# Tuning a nanobody against a Parolsenella ArsR family regulator

The surface this nanobody covered in the models was a patchwork of helices, strands and loops. A short loop near the target's N-terminus lay along one part, a glycine-containing helix end and the strands beyond it formed another, and a helix near the C-terminus added leucine, proline and arginine side chains. The target was an ArsR family transcriptional regulator from Parolsenella, possibly just one domain of the protein.

Target sequence: MAKRVRACEVLGVRINESELAILHWLSKANDGRCACSVQQLGDAVGKSEATTRNSLKALEGQGLIVIYARYLKNGACLENEYELTPLGERALRLGLQGCEKAAEG

Starting nanobody (VHH): DVQLVESGGGLVQAGGSLGLSCAASGTIIRIFYVGWYRQAPGKQREMVATSGSGGGTNYADSAKGRFTISRDNAKNTVYLQMNSLKPEDTAVYYCNYIAYTSSRSAGDYWGQGTQVTVSS

The predicted pose of the binder on its target:
């Protein structure tokens, strides 16, 4: 099982299961970017909108993703765009590799 | 063109203190994560201290209580204050930024390192 301890020890970041699922989802998007609703992300990772919003905030606060607000020319809000950072990619990789290494050992 | 330059390294006796800084040359729009890492001869590079965009900090167990990371966002500079230094702290210290410059995506930037040597 991937453990948050490895990302904390190597990178100084802490991610839970929901956050790891979001990173994994974003890694499949084009260039690690997704212009998505919170509902779409929540549906994709099997979490409520409230949980998904909290997870996105935690990921952004640690530098694992960047959140870009988007607007129409008239100033109306569009869905945010989410970008997986190089740090987010490394945190995801460590989370996944932990399971593989434990299985070998 | 962004380059990170560490400074403040040097030779110090055990029990002493050093303050490291890491400054960026070039334009940085926003920093999302800063980290101090170190690498001793024959060892893997390891995390020492980090600070996220939300202000949270994390420290390696070996650094807790002795080292303090801080940052000056106006100057795009990050600092590592190291107190109660031990010979095992001897290493090359590197700073790492995850930052948005003029590109369309966050970049991964590393300095060339500064030597810290702690004598017995």
């Amino acid at each position: 099982m991937a453990k948050r301890v490895r990302a904390c020890e190597v990178l100084g970041v802490r991610i839970n299961e929901s956050e790891l699922a979001i990173l994994h989802w974003l890694s499949k998007a084009n260039d690690g970017r997704c212009a998505c609703s919170v509902q779409q992300l929540g549906d994709a990772v099997g979490k409520s909108e409230a949980t998904t919003r909290n997870s996105l905030k935690a990921l952004e606060g640690q530098g694992l993703i960047v959140i870009y607000a988007r607007y129409l020319k008239n100033g109306a809000c569009l869905e945010n765009e989410y970008e997986l950072t190089p740090l987010g990619e490394r945190a995801l990789r460590l989370g996944l590799q932990g399971c593989e290494k434990a299985a070998e050992g | 063109d962004v380059q990170l330059v560490e400074s403040g390294g040097g030779l110090v006796q055990a029990g002493g203190s050093l303050g490291l800084s890491c400054a960026a040359s070039g334009t940085i729009i926003r920093i999302f994560y800063v980290g101090w890492y170190r690498q001793a001869p024959g060892k893997q590079r390891e995390m020492v201290a980090t600070s996220g965009s939300g202000g949270g900090t994390n420290y390696a167990d070996s650094a807790k209580g002795r080292f303090t990371i801080s940052r000056d966002n106006a100057k795009n500079t990050v600092y590592l204050q190291m107190n109660s230094l031990k010979p095992e702290d001897t290493a090359v210290y590197y700073c790492n930024y995850i930052a948005y410059t003029s590109s369309r995506s966050a970049g991964d930037y590393w300095g060339q390192g500064t030597q810290v040597t702690v004598s017995s």

Every structure and outcome here is a computed prediction, unverified by experiment. Residues are numbered sequentially along each chain, without an antibody numbering scheme. Each candidate carried a mutation in the binder and was compared with the reference, the best design up to that point.

## T50I

When T50I was introduced into the starting design, predicted binding declined sharply. The binder's T50, in CDR2, had rested against target G12 and hydrogen-bonded to its backbone. Isoleucine kept the packing but had no hydroxyl for the bond, a likely cause of the drop. Framework residue M47 gained contact with target L11, while binder N58 and R104 lost hydrogen bonds to target R14 and R33, respectively.

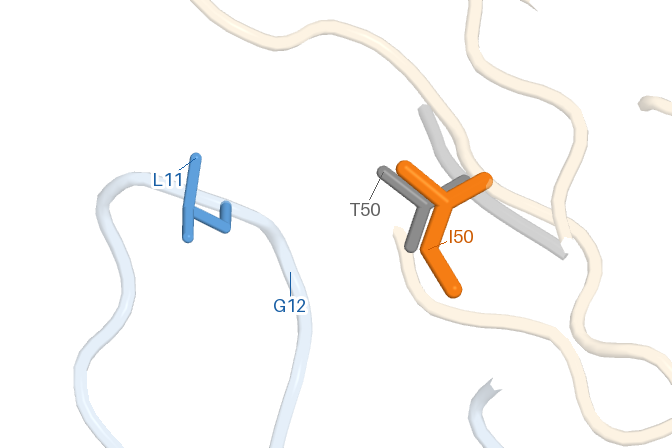
T50I near target L11 and G12, with the old side chain in gray, the new one in orange and target residues in blue. Each close-up shows one of several predicted models, with close polar atoms joined by dashes; the text follows the consensus of the predictions, so the two can differ.

## T50S

The T50S variant's modelled grip was much looser than before. Serine retained a hydroxyl, yet made no lasting contact with the target. Although binder M47 gained a backbone hydrogen bond to target V10, binder Y33 lost its bond to target L11, and binder S53 and G54 lost theirs to target G61. Position 50 seemed to need threonine's methyl and hydroxyl together.

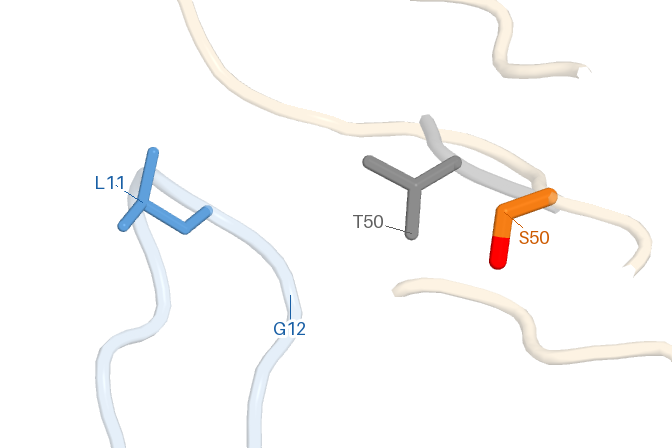
T50S beside target L11 and G12.

## N96L

Versus the reference, N96L was predicted to be a far weaker binder. N96, at the base of CDR3, had only grazed target R90, and with leucine there the complex could not be modelled reliably. So faint a contact did not explain so large a loss.

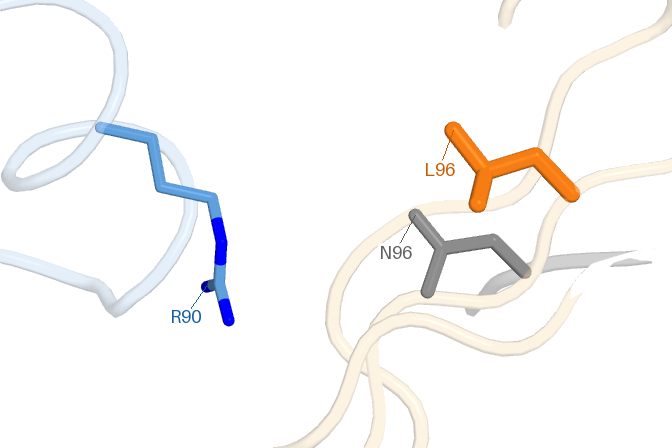
N96L with target R90.

## F32L

With F32L in CDR1, predicted binding improved, and this candidate became the reference. Phenylalanine had packed against target V66, whereas leucine just brushed Q62, G63, V66 and T85. The smaller side chain may have let the surrounding interface settle more comfortably, though the contacts alone did not account for the gain.

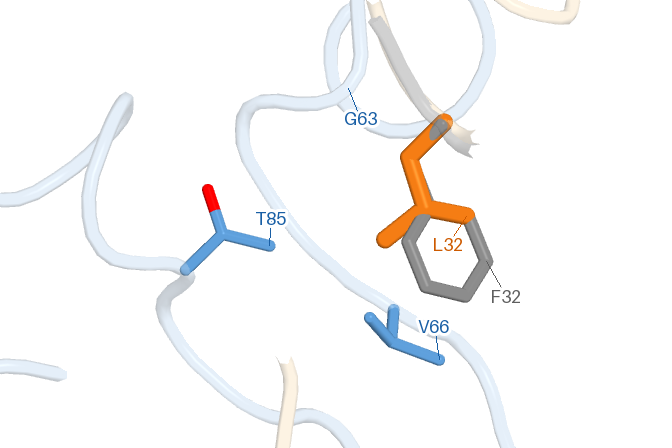
F32L among target G63, V66 and T85.

## Y33S

Adding Y33S left the computed grip far looser. In the reference, this CDR1 tyrosine lay against target V13 and L87 and hydrogen-bonded to the backbone of L11. The serine variant had no dependable bound arrangement. Serine offered a hydroxyl too, but presumably lacked both the reach and the nonpolar surface of the ring.

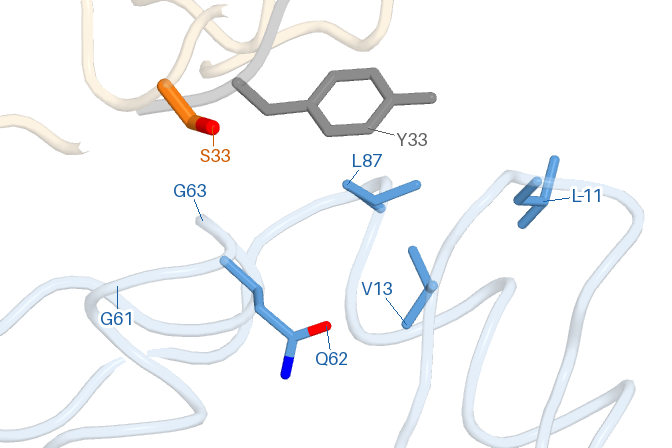
Y33S with target L11, V13, G61, Q62, G63 and L87.

## A106P

The A106P variant was probably about as good a binder as the reference, which stayed in place. Alanine at this CDR3 position packed against target T85, and proline did likewise, suggesting that either compact, nonpolar residue suited the spot. Neighboring binder S105 gained a hydrogen bond to target E83, with no clear benefit.

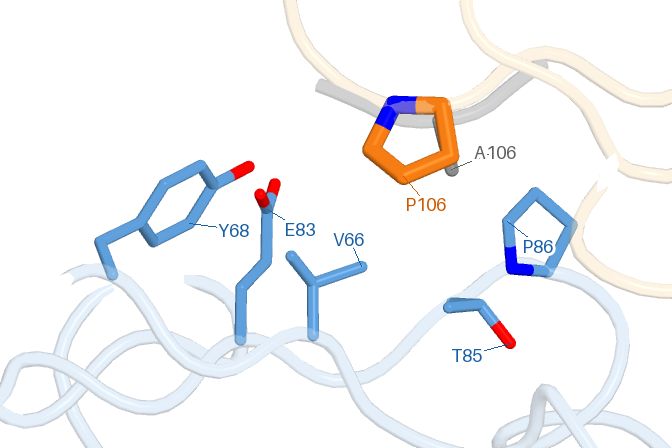
A106P near target V66, Y68, E83, T85 and P86.

## Y33R

Predicted binding fell steeply when Y33R was introduced, and no trustworthy pose emerged. Arginine was long and could donate hydrogen bonds, but its flexible, charged side chain was probably a poor substitute for a flat ring against target V13 and L87.

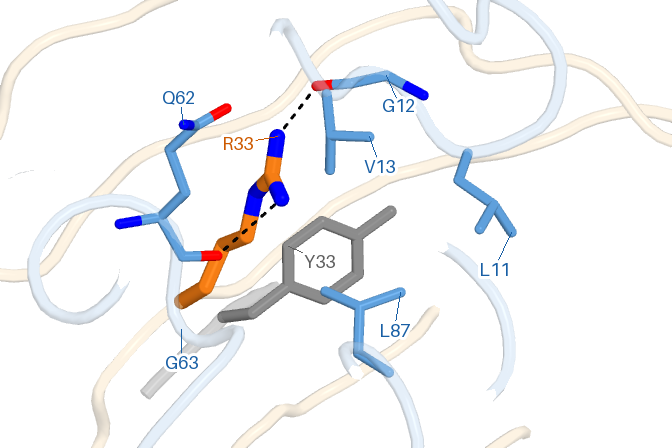
Y33R with target L11, G12, V13, Q62, G63 and L87.

## D108N

The D108N variant was expected to hold the target much more loosely. D108, in CDR3, had packed against target P86 and formed a salt bridge with R90. Asparagine had nearly the same shape but no charge, and the binder's placement became uncertain. That pointed to the charge pairing as the important feature.

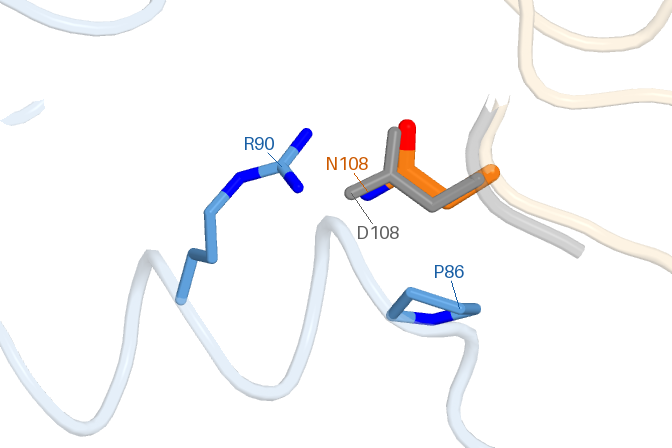
D108N near target P86 and R90, with the variant laid onto the earlier design's pose.

## S103T

Compared with the reference, S103T likely bound about equally well and was not carried forward. This CDR3 serine had only skimmed target Y68, and threonine made no persistent contact. At the fringe of the interface, an extra methyl apparently mattered little.

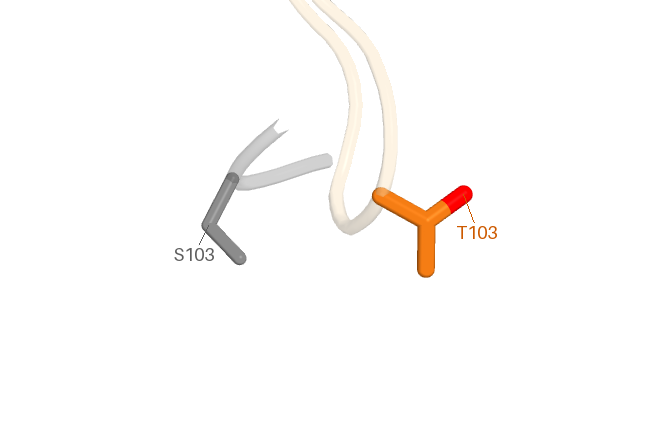
S103T, with the old binder laid onto the new pose and no target residue close enough to draw.

## A106D

When A106D went into the reference, modelled binding deteriorated badly. Alanine had sat against target T85, but the aspartate variant could not be positioned with confidence. Since proline had been tolerated, charge was a likelier culprit than size: a carboxylate is costly to shield from water, and the target's acidic E83 was nearby.

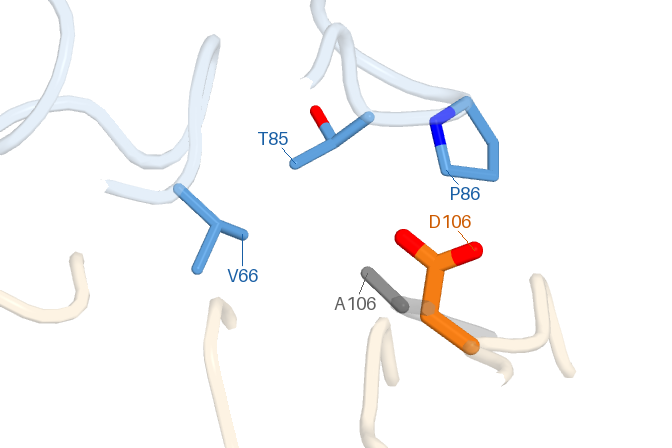
A106D beside target V66, T85 and P86.

## Y33L

The Y33L variant's predicted hold was far weaker than before, with no credible pose. Leucine was nonpolar, which in principle suited target V13 and L87, but it had neither tyrosine's ring nor a way to hydrogen-bond to the L11 backbone. Greasiness alone appeared insufficient.

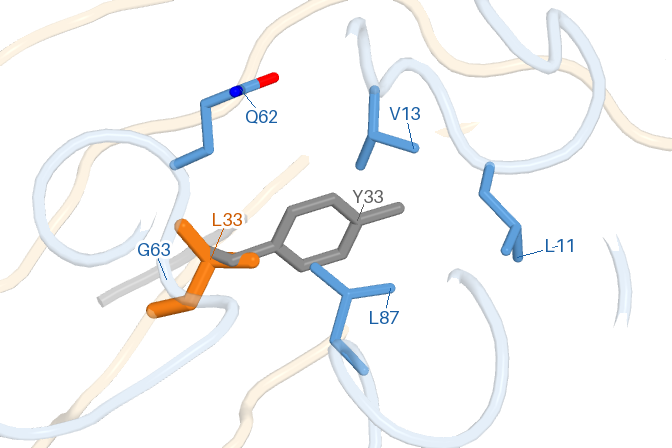
Y33L with target L11, V13, Q62, G63 and L87.

## Y33F

Against the reference, Y33F was probably a much weaker binder. Phenylalanine preserved the packing on target V13 and L87 but gave up the hydrogen bond to L11, implicating the missing hydroxyl. Binder Y37 bonded to that backbone instead, without rescuing the design. Binder R104 also came close to target R33, a pairing of positive charges that may have added to the cost.

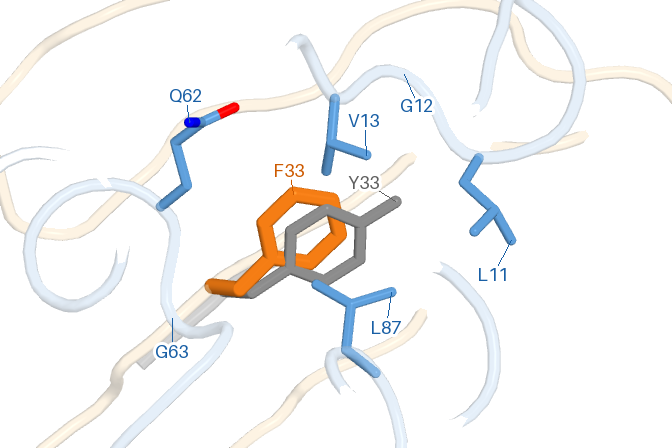
Y33F with target L11, G12, V13, Q62, G63 and L87.

## Y100L

Introducing Y100L strengthened predicted binding, making F32L + Y100L the reference. The CDR3 tyrosine had packed against target V66, while leucine packed against Y68, further along the same strand. A branched aliphatic side chain can sit snugly against an aromatic ring, and this change of partner may have given the loop a better fit.

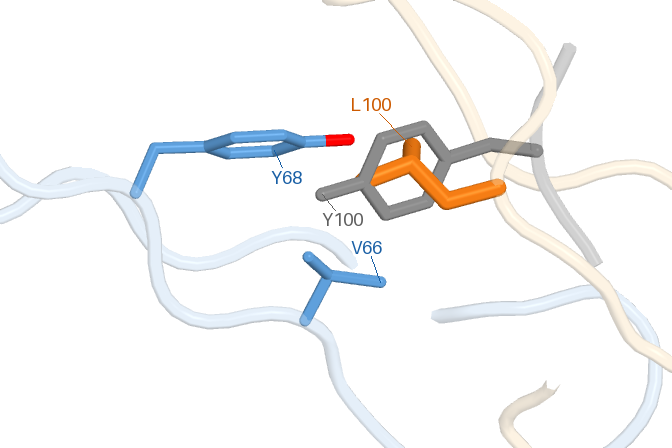
Y100L beside target V66 and Y68.

## S53M

The S53M variant's computed grip was essentially no tighter or looser, so the reference stood. S53, in CDR2, had hydrogen-bonded to the backbone of target E60, and its own backbone had bonded to that of G61. Methionine kept the G61 link and replaced the E60 bond with packing against E60 and G61, apparently an even trade.

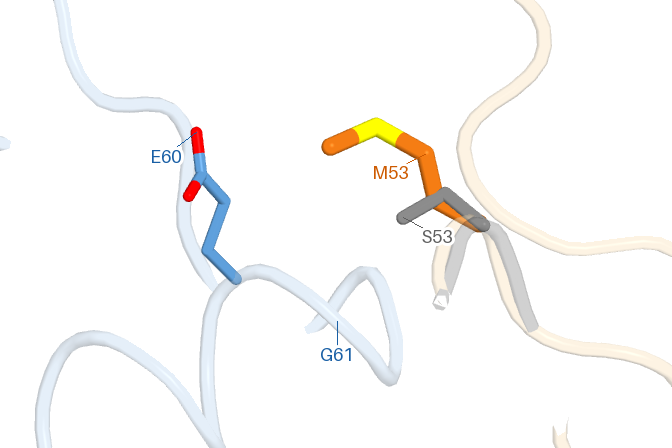
S53M near target E60 and G61.

## Y33F, alongside F32L + Y100L

On this background, Y33F was predicted to be the weaker binder, though by a smaller margin than earlier. The ring again lay against target V13 and L87, and binder Y37 again took up a hydrogen bond to the L11 backbone. The repeated loss suggested that Y37 could not fully stand in for the hydroxyl of Y33.

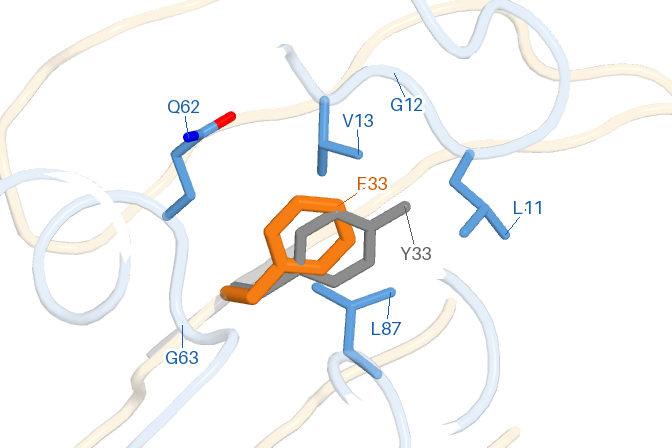
Y33F amid target L11, G12, V13, Q62, G63 and L87.

## S53N

When S53N was introduced, predicted binding held roughly steady, and serine was retained. Asparagine lost the hydrogen bond to target E60, but packed against G61 and preserved the backbone link to it. Like methionine, it suggested that the E60 bond was replaceable.

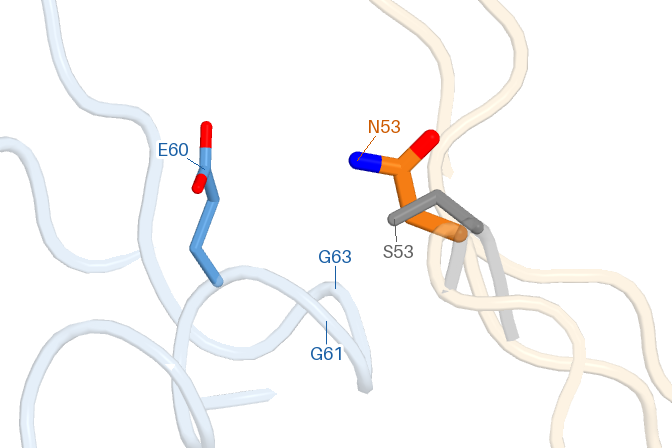
S53N near target E60, G61 and G63.

## S53V

With S53V, the modelled grip was much the same as before, and the reference was kept. Valine's side chain could not hydrogen-bond to target E60, but it nestled against G61 with the backbone bond intact. A contact made between main chains would explain why such different side chains were interchangeable.

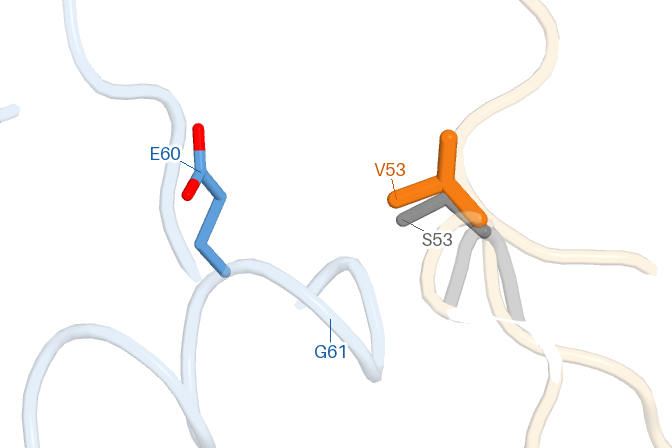
S53V beside target E60 and G61.

## A106P, alongside F32L + Y100L

Versus the reference, this A106P candidate was probably an equally good binder, and it was not adopted. Here alanine had packed against target T85 and made a backbone hydrogen bond to E83. Proline, which has no backbone NH, lost that bond but spread its packing across V66, T85 and P86. Binder R104 also lost its backbone bond to target R33, so the gains and losses seemed to cancel.

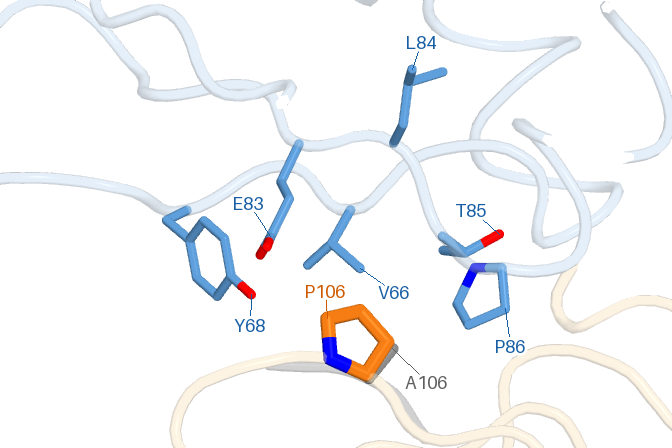
A106P with target V66, Y68, E83, L84, T85 and P86.

## The final design

The best design overall was F32L + Y100L. It was predicted to bind far better than the starting nanobody, and its interface was modelled with confidence.

Final sequence: DVQLVESGGGLVQAGGSLGLSCAASGTIIRILYVGWYRQAPGKQREMVATSGSGGGTNYADSAKGRFTISRDNAKNTVYLQMNSLKPEDTAVYYCNYIALTSSRSAGDYWGQGTQVTVSS

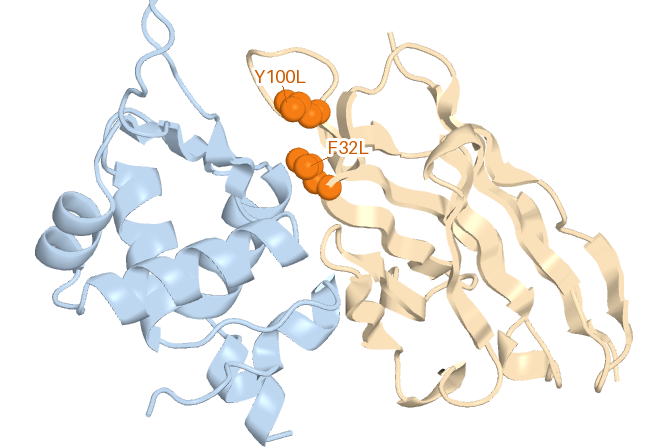
The whole final complex, with the target in pale blue, the binder in pale orange and the side chains that differ from the start as orange spheres.

## What this target wants from a binder

The predictions favored precise recognition of the target's L11–V13 stretch. Binder position 33 needed tyrosine, with its ring against V13 and L87 and its hydroxyl on the L11 backbone. Position 50 needed threonine, which both packed against G12 and bonded to its backbone. Binder M47 and N58 added packing around the same loop.

In CDR3, the models favored a negative charge at binder position 108, opposite target R90, and a compact nonpolar residue at 106, against T85. Binder I98 covered target T85 and L87 but was never varied. Leucine was preferred over the original aromatics at binder positions 32 and 100, the latter meeting target Y68.

Binder position 53 accepted varied side chains, all of which kept the backbone bond to target G61, and position 103 took serine or threonine. The changes to avoid, according to these predictions, were replacing binder Y33 or T50, neutralizing D108, putting aspartate at 106 and swapping N96 for leucine.